Q: The target is a thiamine-binding protein domain-containing protein from Clostridia, with this sequence: MCSVEKITSCQISFTPIGSVEYLSEIRQVLDIIKDSGLEYDVGTISTVVIGGKDRVFKLISDIYEAMDDICNFTIDVKISNLCGCGK

The starting design is a 66-residue minibinder: SKLSPAEIESSFQEFGEHAQTLLNIMEIQERRSSSEEEKEQIRKDTYQAIEQALELLIFIIREKNN

Modelled complex:
């Protein structure tokens, strides 16, 4: 069931760069996603997140800000309004 | 639950796209670099990140299909 806020899907891949303890950084990001309260599905390369548009964009920003002081990284995102809800 | 052969293939295709993105970022970093020593470090870091991503992918596949 769609809410008043537009529903957004996002595929997120967080990649630490030049890090020895890269699993720790990935785990921290997965914890941020988990703690967001958004629907998510952890895949092999990426995690898919579904939720309100503003919450999804805030999650991406939260990941960046949390990890910016911890490691170098890339964040790959593919963002869509294709949620299975009618317009 | 276990990954099907098709899901495993899709995971490696996704990894290939991911690795290509990291290589594209590396090329940009190299163009902006002022020294060969810095370029060498950029390449080392990028190849390490690709190797780490592959190791993680393989680990996840094994965990799901064990």
């Amino acid at each position: 069931m769609c809410s008043v806020e537009k529903i957004t899907s996002c595929q997120i891949s967080f990649t630490p760069i030049g890090s020895v303890e890269y699993l720790s950084e990935i785990r921290q990001v997965l914890d941020i996603i988990k703690d967001s309260g958004l629907e998510y599905d952890v895949g092999t390369i990426s995690t898919v997140v579904i939720g309100g548009k503003d919450r999804v964009f805030k999650l991406i920003s939260d990941i960046y800000e949390a990890m910016d002081d911890i490691c170098n990284f890339t964040i790959d995102v593919k963002i869509s309004n294709l949620c299975g809800c009618g317009k | 639950s276990k990954l099907s052969p098709a899901e495993i293939e899709s995971s490696f295709q996704e990894f290939g796209e991911h690795a290509q993105t990291l290589l594209n970022i590396m090329e940009i970093q190299e163009r902006r670099s002022s020294s060969e020593e810095e370029k060498e470090q950029i390449r080392k870091d990028t190849y390490q990140a690709i190797e780490q991503a592959l190791e993680l992918l393989i680990f996840i596949i094994r965990e799901k299909n064990n």

How does it sit on the target?

A: Two helices form the interface. On the first, binder S11 hydrogen-bonds to target T44, E14 to target Q11 and S46, and H18 to target T15 and D76. The second runs past target G18, S19 and Y22 and brings binder L57 and I60 against the target's T44 loop. All structures and binding outcomes here are computational predictions, and none has been measured.

Q: What does F15L+L22I do?

A: On the first helix, binder F15 rests against target I45, and L22 against target T15 and T74. Predicted affinity holds steady, so the start remains the working design. L15 still meets target I45, I22 keeps only target T15, and binder L56 picks up target L23. These hydrophobic replacements seem tolerated as a pair.

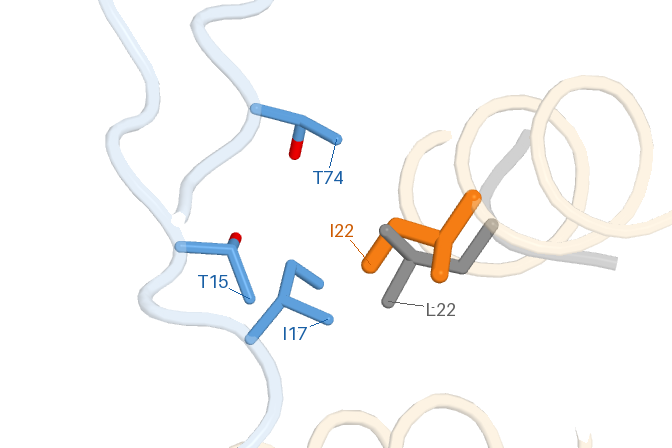
L22I beside target T15, I17 and T74, with the old side chain gray, the new one orange and target residues blue. Each close-up shows one of several predicted models, with close polar atoms joined by dashes; the text counts only contacts that most of the models share.

Q: What about A53K?

A: A53, on the binder's second helix, has no stable contact with the target. Predicted affinity rises, and A53K enters the working design. The lysine hydrogen-bonds to target S13 and T15 and lies against target I45. Its length probably lets the amine reach hydroxyls on the target's strand, outweighing the hydrogen bonds lost from binder H18, Q52 and E55. Binder E17 also gains a salt bridge to target K78.

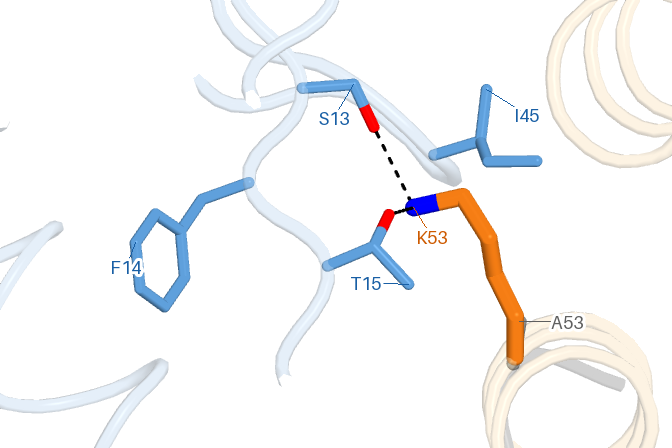
A53K with target S13, F14, T15 and I45.

Q: And N24D?

A: Binder N24, on the first helix, makes no lasting target contact. Predicted affinity is essentially unchanged, and the mutation is dropped. The aspartate also stays clear, so its charge presumably finds no partner.

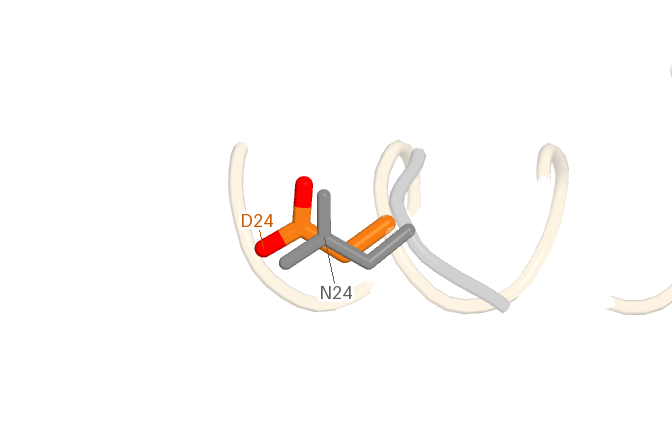
N24D, with no target residue close enough to draw.

Q: How does E38D fare?

A: E38 sits on the binder's second helix, off the interface. Predicted affinity stays level, and E38 is retained. The shorter side chain keeps the charge and is likewise out of contact.

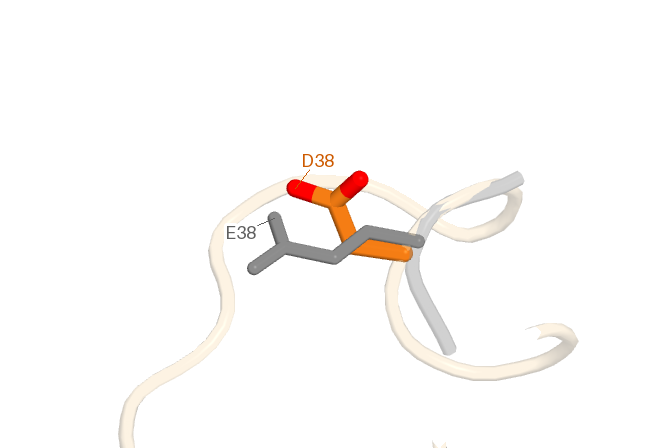
E38D, with no target residue in drawing range.

Q: What happens with K39R?

A: Neighboring binder K39 does not engage the target either. There is no real change in predicted affinity, so the working design stands. Arginine preserves the positive charge and forms no new contact.

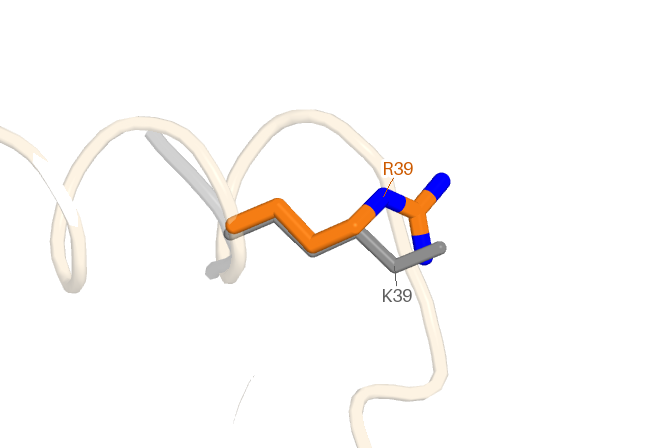
K39R, with no target residue near enough to show.

Q: What about Q52Y?

A: Binder Q52, on the second helix, leans on Y22 in a target helix. Predicted affinity falls, and Q52 stays. The tyrosine touches target Y22 and I26, but binder H18, A49 and L56 lose their respective contacts with target I45, I17 and L23. Accommodating the bulky ring may disturb the fit elsewhere.

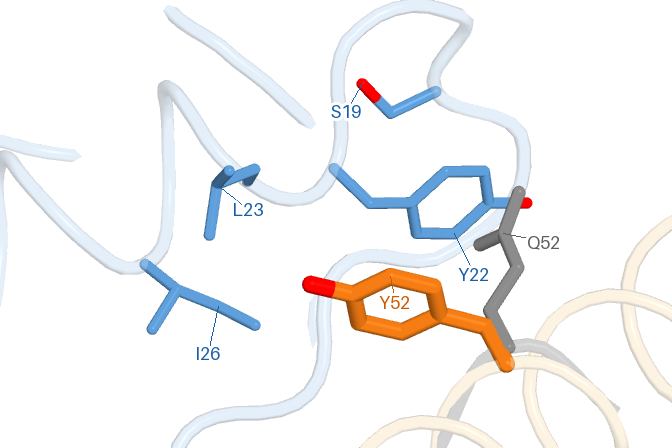
Q52Y with target S19, Y22, L23 and I26.

Q: And the variant H18Q+A49S?

A: Binder H18 touches target S13, I45 and D76, hydrogen-bonding to D76, while A49 on the second helix touches target I17. Predicted affinity rises, and both mutations are carried forward. Q18 hydrogen-bonds to target S13 and remains against I45 and D76. S49 keeps target I17 and adds a hydrogen bond to the backbone of target P16, and binder Q52 regains one to the backbone of target S19. Better-matched polar groups are a plausible cause, though neither mutation can be credited alone.

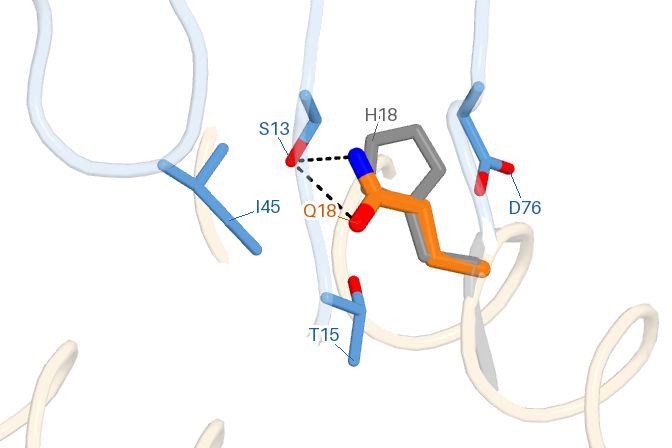
H18Q with target S13, T15, I45 and D76.

Q: What does E17Q do?

A: Binder E17, on the first helix, forms the salt bridge with target K78. Predicted affinity hardly moves, and E17 is kept. The neutral glutamine has no stable target contact, suggesting that the bridge contributes little, as is common for charges exposed to water.

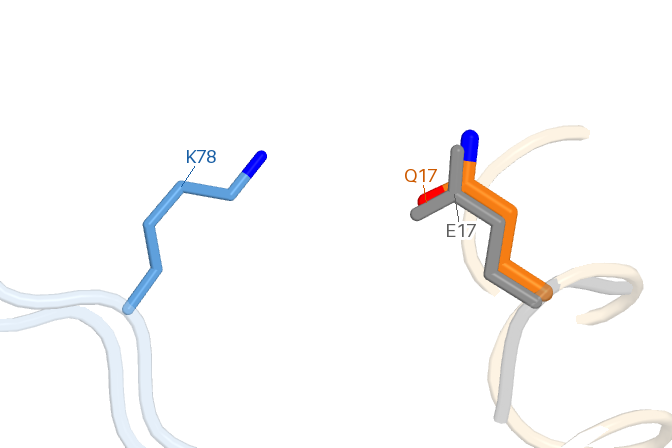
E17Q with target K78.

Q: What about S11T+E14D?

A: On the binder's first helix, S11 hydrogen-bonds to target T44, while E14 bonds to target Q11 and S46 and touches I45. With this pair predicted affinity falls, so neither is adopted. T11 presses against target T44 and I45 without the hydrogen bond, and the shorter D14 keeps target Q11 and I45 but misses S46. Binder L3 and K64 also come away from target T44. A poorer fit along this target loop is the likely cost, though the variant cannot separate the two mutations.

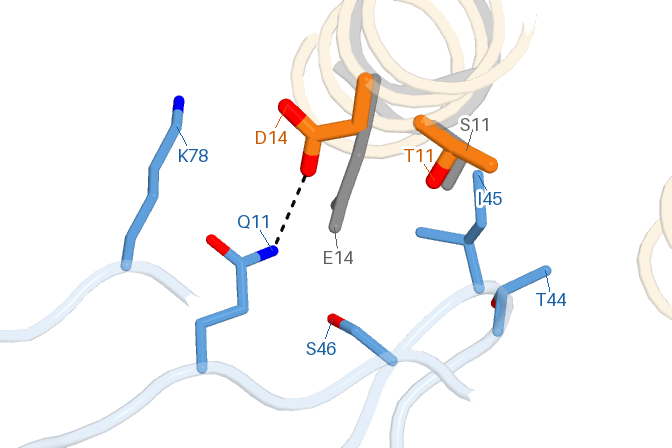
S11T+E14D with target Q11, T44, I45, S46 and K78.

Q: How does E38D behave in this working design?

A: Binder E38 is still off the interface. Predicted affinity is again unchanged, and the mutation is left out. D38 makes no lasting target contact, and binder Q52 loses its bond to the backbone of target S19 at no apparent cost.

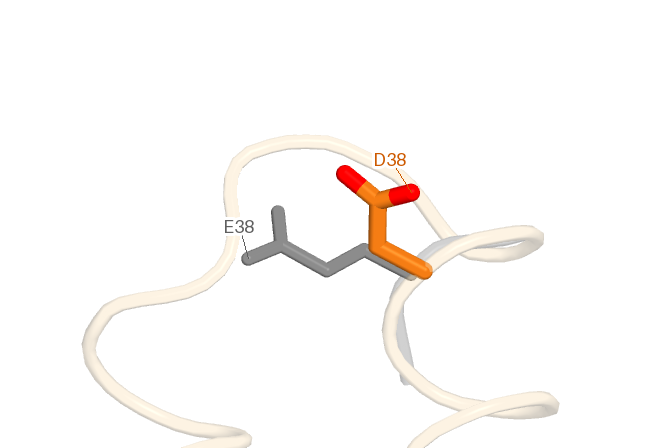
E38D, with no target residue close enough to appear.

Q: What comes of L3N+E17Y?

A: Binder L3, in a loop near the start of the chain, rests on target T44, and binder E17 pairs with target K78. Predicted affinity falls, and the working design keeps both residues. N3 only grazes target T44, and Y17 finds nothing to replace the salt bridge. Since E17Q gives up that bridge without penalty, the loss of leucine's hydrophobic contact is the likelier cause, although a cost from the tyrosine cannot be excluded.

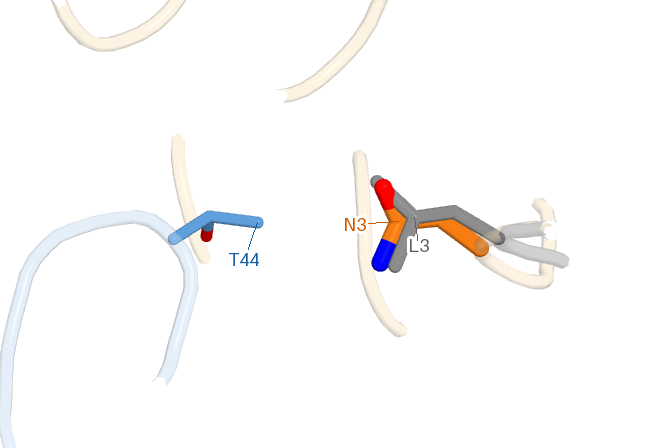
L3N with target T44.

Q: And L57S?

A: L57, on the binder's second helix, sits against target T44 and I45. The result is a fall in predicted affinity, so leucine stays. The small, polar serine scarcely reaches either residue, and binder L3 and K64 lose target T44 as well. Binder I61 gains a contact there, but apparently not enough to compensate. The nonpolar surfaces of this threonine and isoleucine probably need a sizable hydrophobic side chain to cover them.

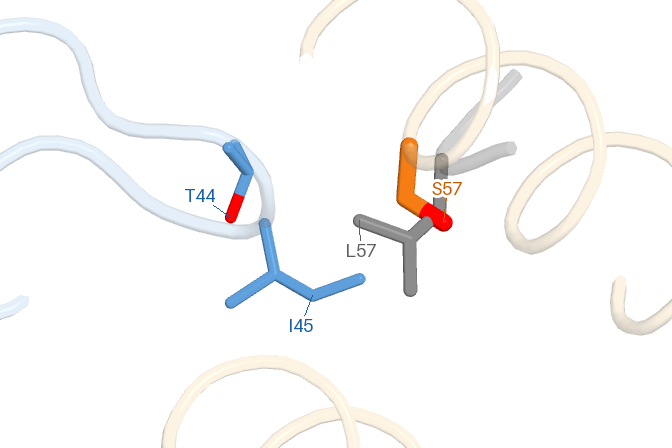
L57S with target T44 and I45.

Q: How does D45Q+S49N fare?

A: Both are on the binder's second helix. D45 lies against target G18, while S49 touches target I17 and hydrogen-bonds to the backbone of target P16. Predicted affinity falls sharply, and the variant is set aside. Q45 contacts target I17 and G18. N49 still touches target I17 but bonds to the backbone of target G18 instead of P16, and binder Q52 loses its bond to target S19. Larger side chains may crowd this target loop, but the contacts do not explain so large a drop or show which mutation is responsible.

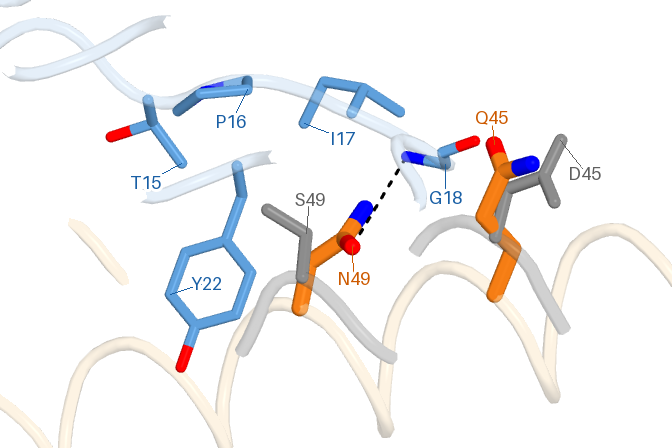
D45Q+S49N with target T15, P16, I17, G18 and Y22.

Q: What does E14T do?

A: Binder E14 hydrogen-bonds to target Q11 and S46 and leans on target I45. Predicted affinity stays about where it is, and E14 remains. Threonine keeps only the contact with target I45, so the two hydrogen bonds appear dispensable. That points toward S11T as the costlier half of S11T+E14D, though aspartate and threonine need not behave alike at position 14.

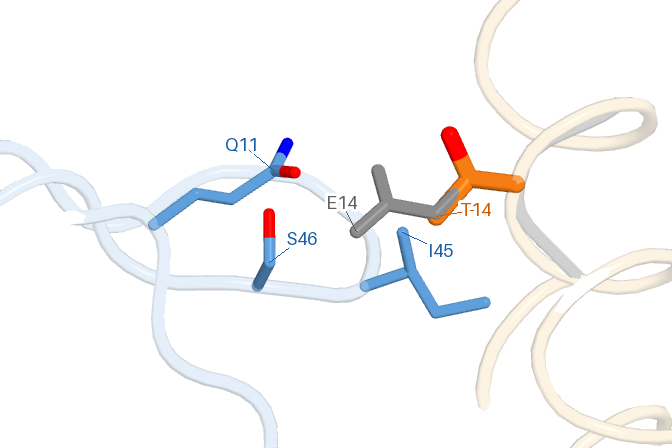
E14T with target Q11, I45 and S46.

Q: What about L22M?

A: Binder L22 lies across the target strand residues T15 and T74. Predicted affinity rises, and M22 joins the working design. Methionine touches only target T15, and the hydrogen bond to the backbone of target S19 passes from binder Q52 to Q48. The contacts alone do not account for the gain. Perhaps the flexible, unbranched chain settles against the strand more comfortably than leucine or isoleucine.

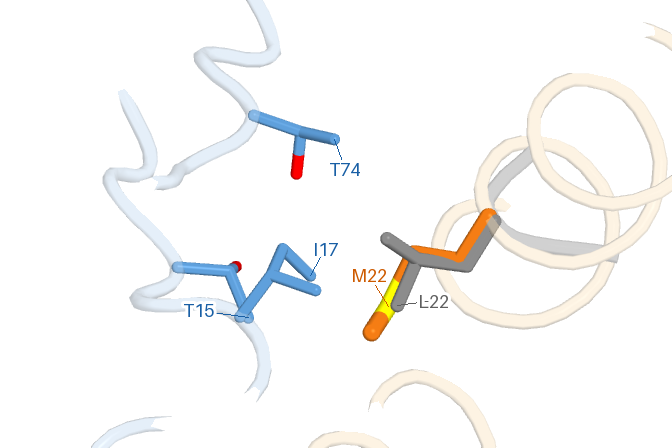
L22M with target T15, I17 and T74.

Q: And S11A?

A: Binder S11 makes the hydrogen bond to target T44. Here predicted affinity falls, so serine is retained. Alanine still touches target T44 but has no hydroxyl to bond with, and binder L3 and K64 lose their contacts with that residue. The same losses accompany S11T+E14D, which suggests that this site needs a hydroxyl on a small, unbranched side chain.

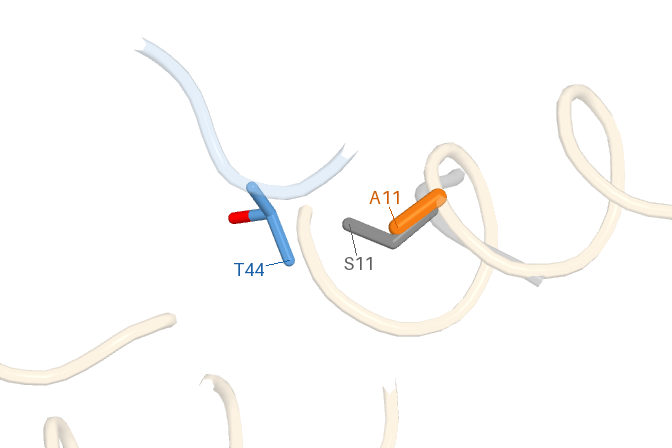
S11A with target T44.

Q: What happens with M22L+K53A?

A: Both mutations restore starting residues. Binder M22 touches target T15, while K53 bonds to target S13 and T15 and lies along target I45. Predicted affinity falls steeply, and the working design is left as it is. L22 contacts target T15, I17 and T74, but A53 has no lasting target contact. Binder Q18 also loses target D76, and L57 loses target T44. Each forward mutation raises predicted affinity on its own, so both reversals probably contribute, with the lysine's hydrogen bonds the most visible loss.

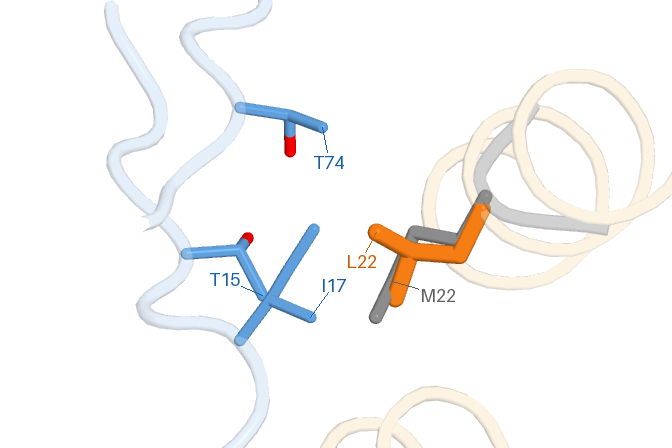
M22L with target T15, I17 and T74.

Q: How does K53R fare?

A: Binder K53 links the hydroxyls of target S13 and T15 while resting on target I45. Predicted affinity falls, and lysine is kept. Arginine holds on to target S13 and I45 and makes hydrogen bonds involving backbone atoms with target F14 and Y22, but loses target T15. Positive charge alone seems insufficient: lysine's compact amine probably fits between the two hydroxyls better than the broad, flat guanidinium group.

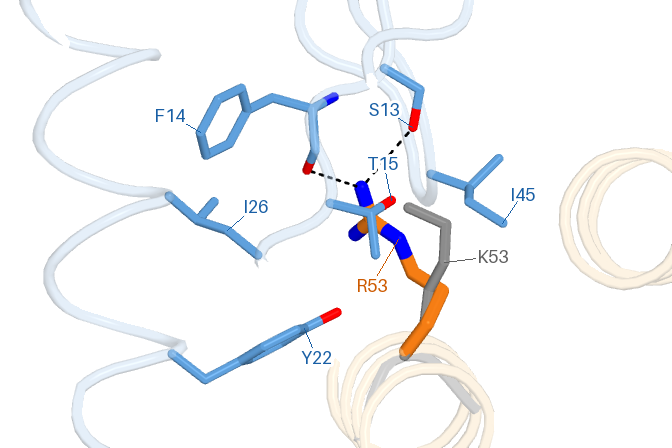
K53R with target S13, F14, T15, Y22, I26 and I45.

Q: What does E30V do?

A: Binder E30, on the first helix, lies outside the interface. Predicted affinity is much the same, and the mutation is not taken up. Valine does not engage the target either, which is presumably why removing the charge matters so little.

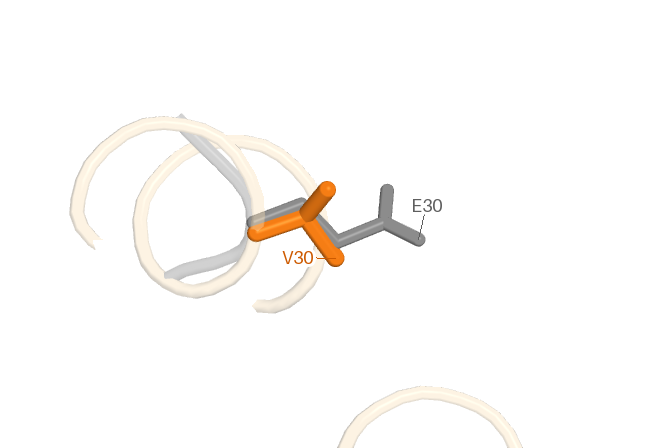
E30V, with no target residue near enough to draw.

Q: Which design is best overall?

A: It is the working design carrying H18Q+L22M+A49S+A53K: SKLSPAEIESSFQEFGEQAQTMLNIMEIQERRSSSEEEKEQIRKDTYQSIEQKLELLIFIIREKNN

Its predicted affinity is far above that of the start, and its interface is modelled with confidence.

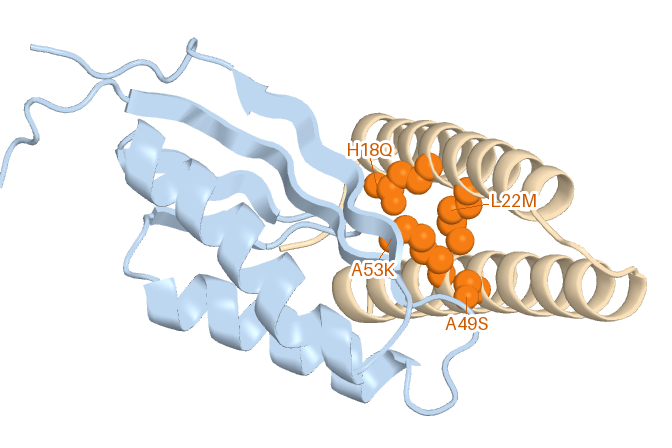
The whole final complex, with the target pale blue, the binder pale orange and the side chains that differ from the start as orange spheres.

Q: What does this target want from a binder?

A: The predictions favor polar groups that reach the hydroxyls on the target's strand: lysine at binder position 53 for target S13 and T15, with methionine at 22 resting on target T15. They also favor glutamine at 18 together with serine at 49, which bond to target S13 and to the backbone of target P16 and G18, respectively. At the target's T44 and I45 loop, they favor serine at binder position 11 and hydrophobic cover from leucine at 57, and probably at 3.

They disfavor alanine or arginine at binder position 53, tyrosine at 52, serine at 57, losing the hydrogen bond from 11, and especially enlarging 45 and 49 together. The polar contacts of binder E14 and E17 appear optional, and the mutations off the interface, at 24, 30, 38 and 39, leave predicted affinity essentially unchanged.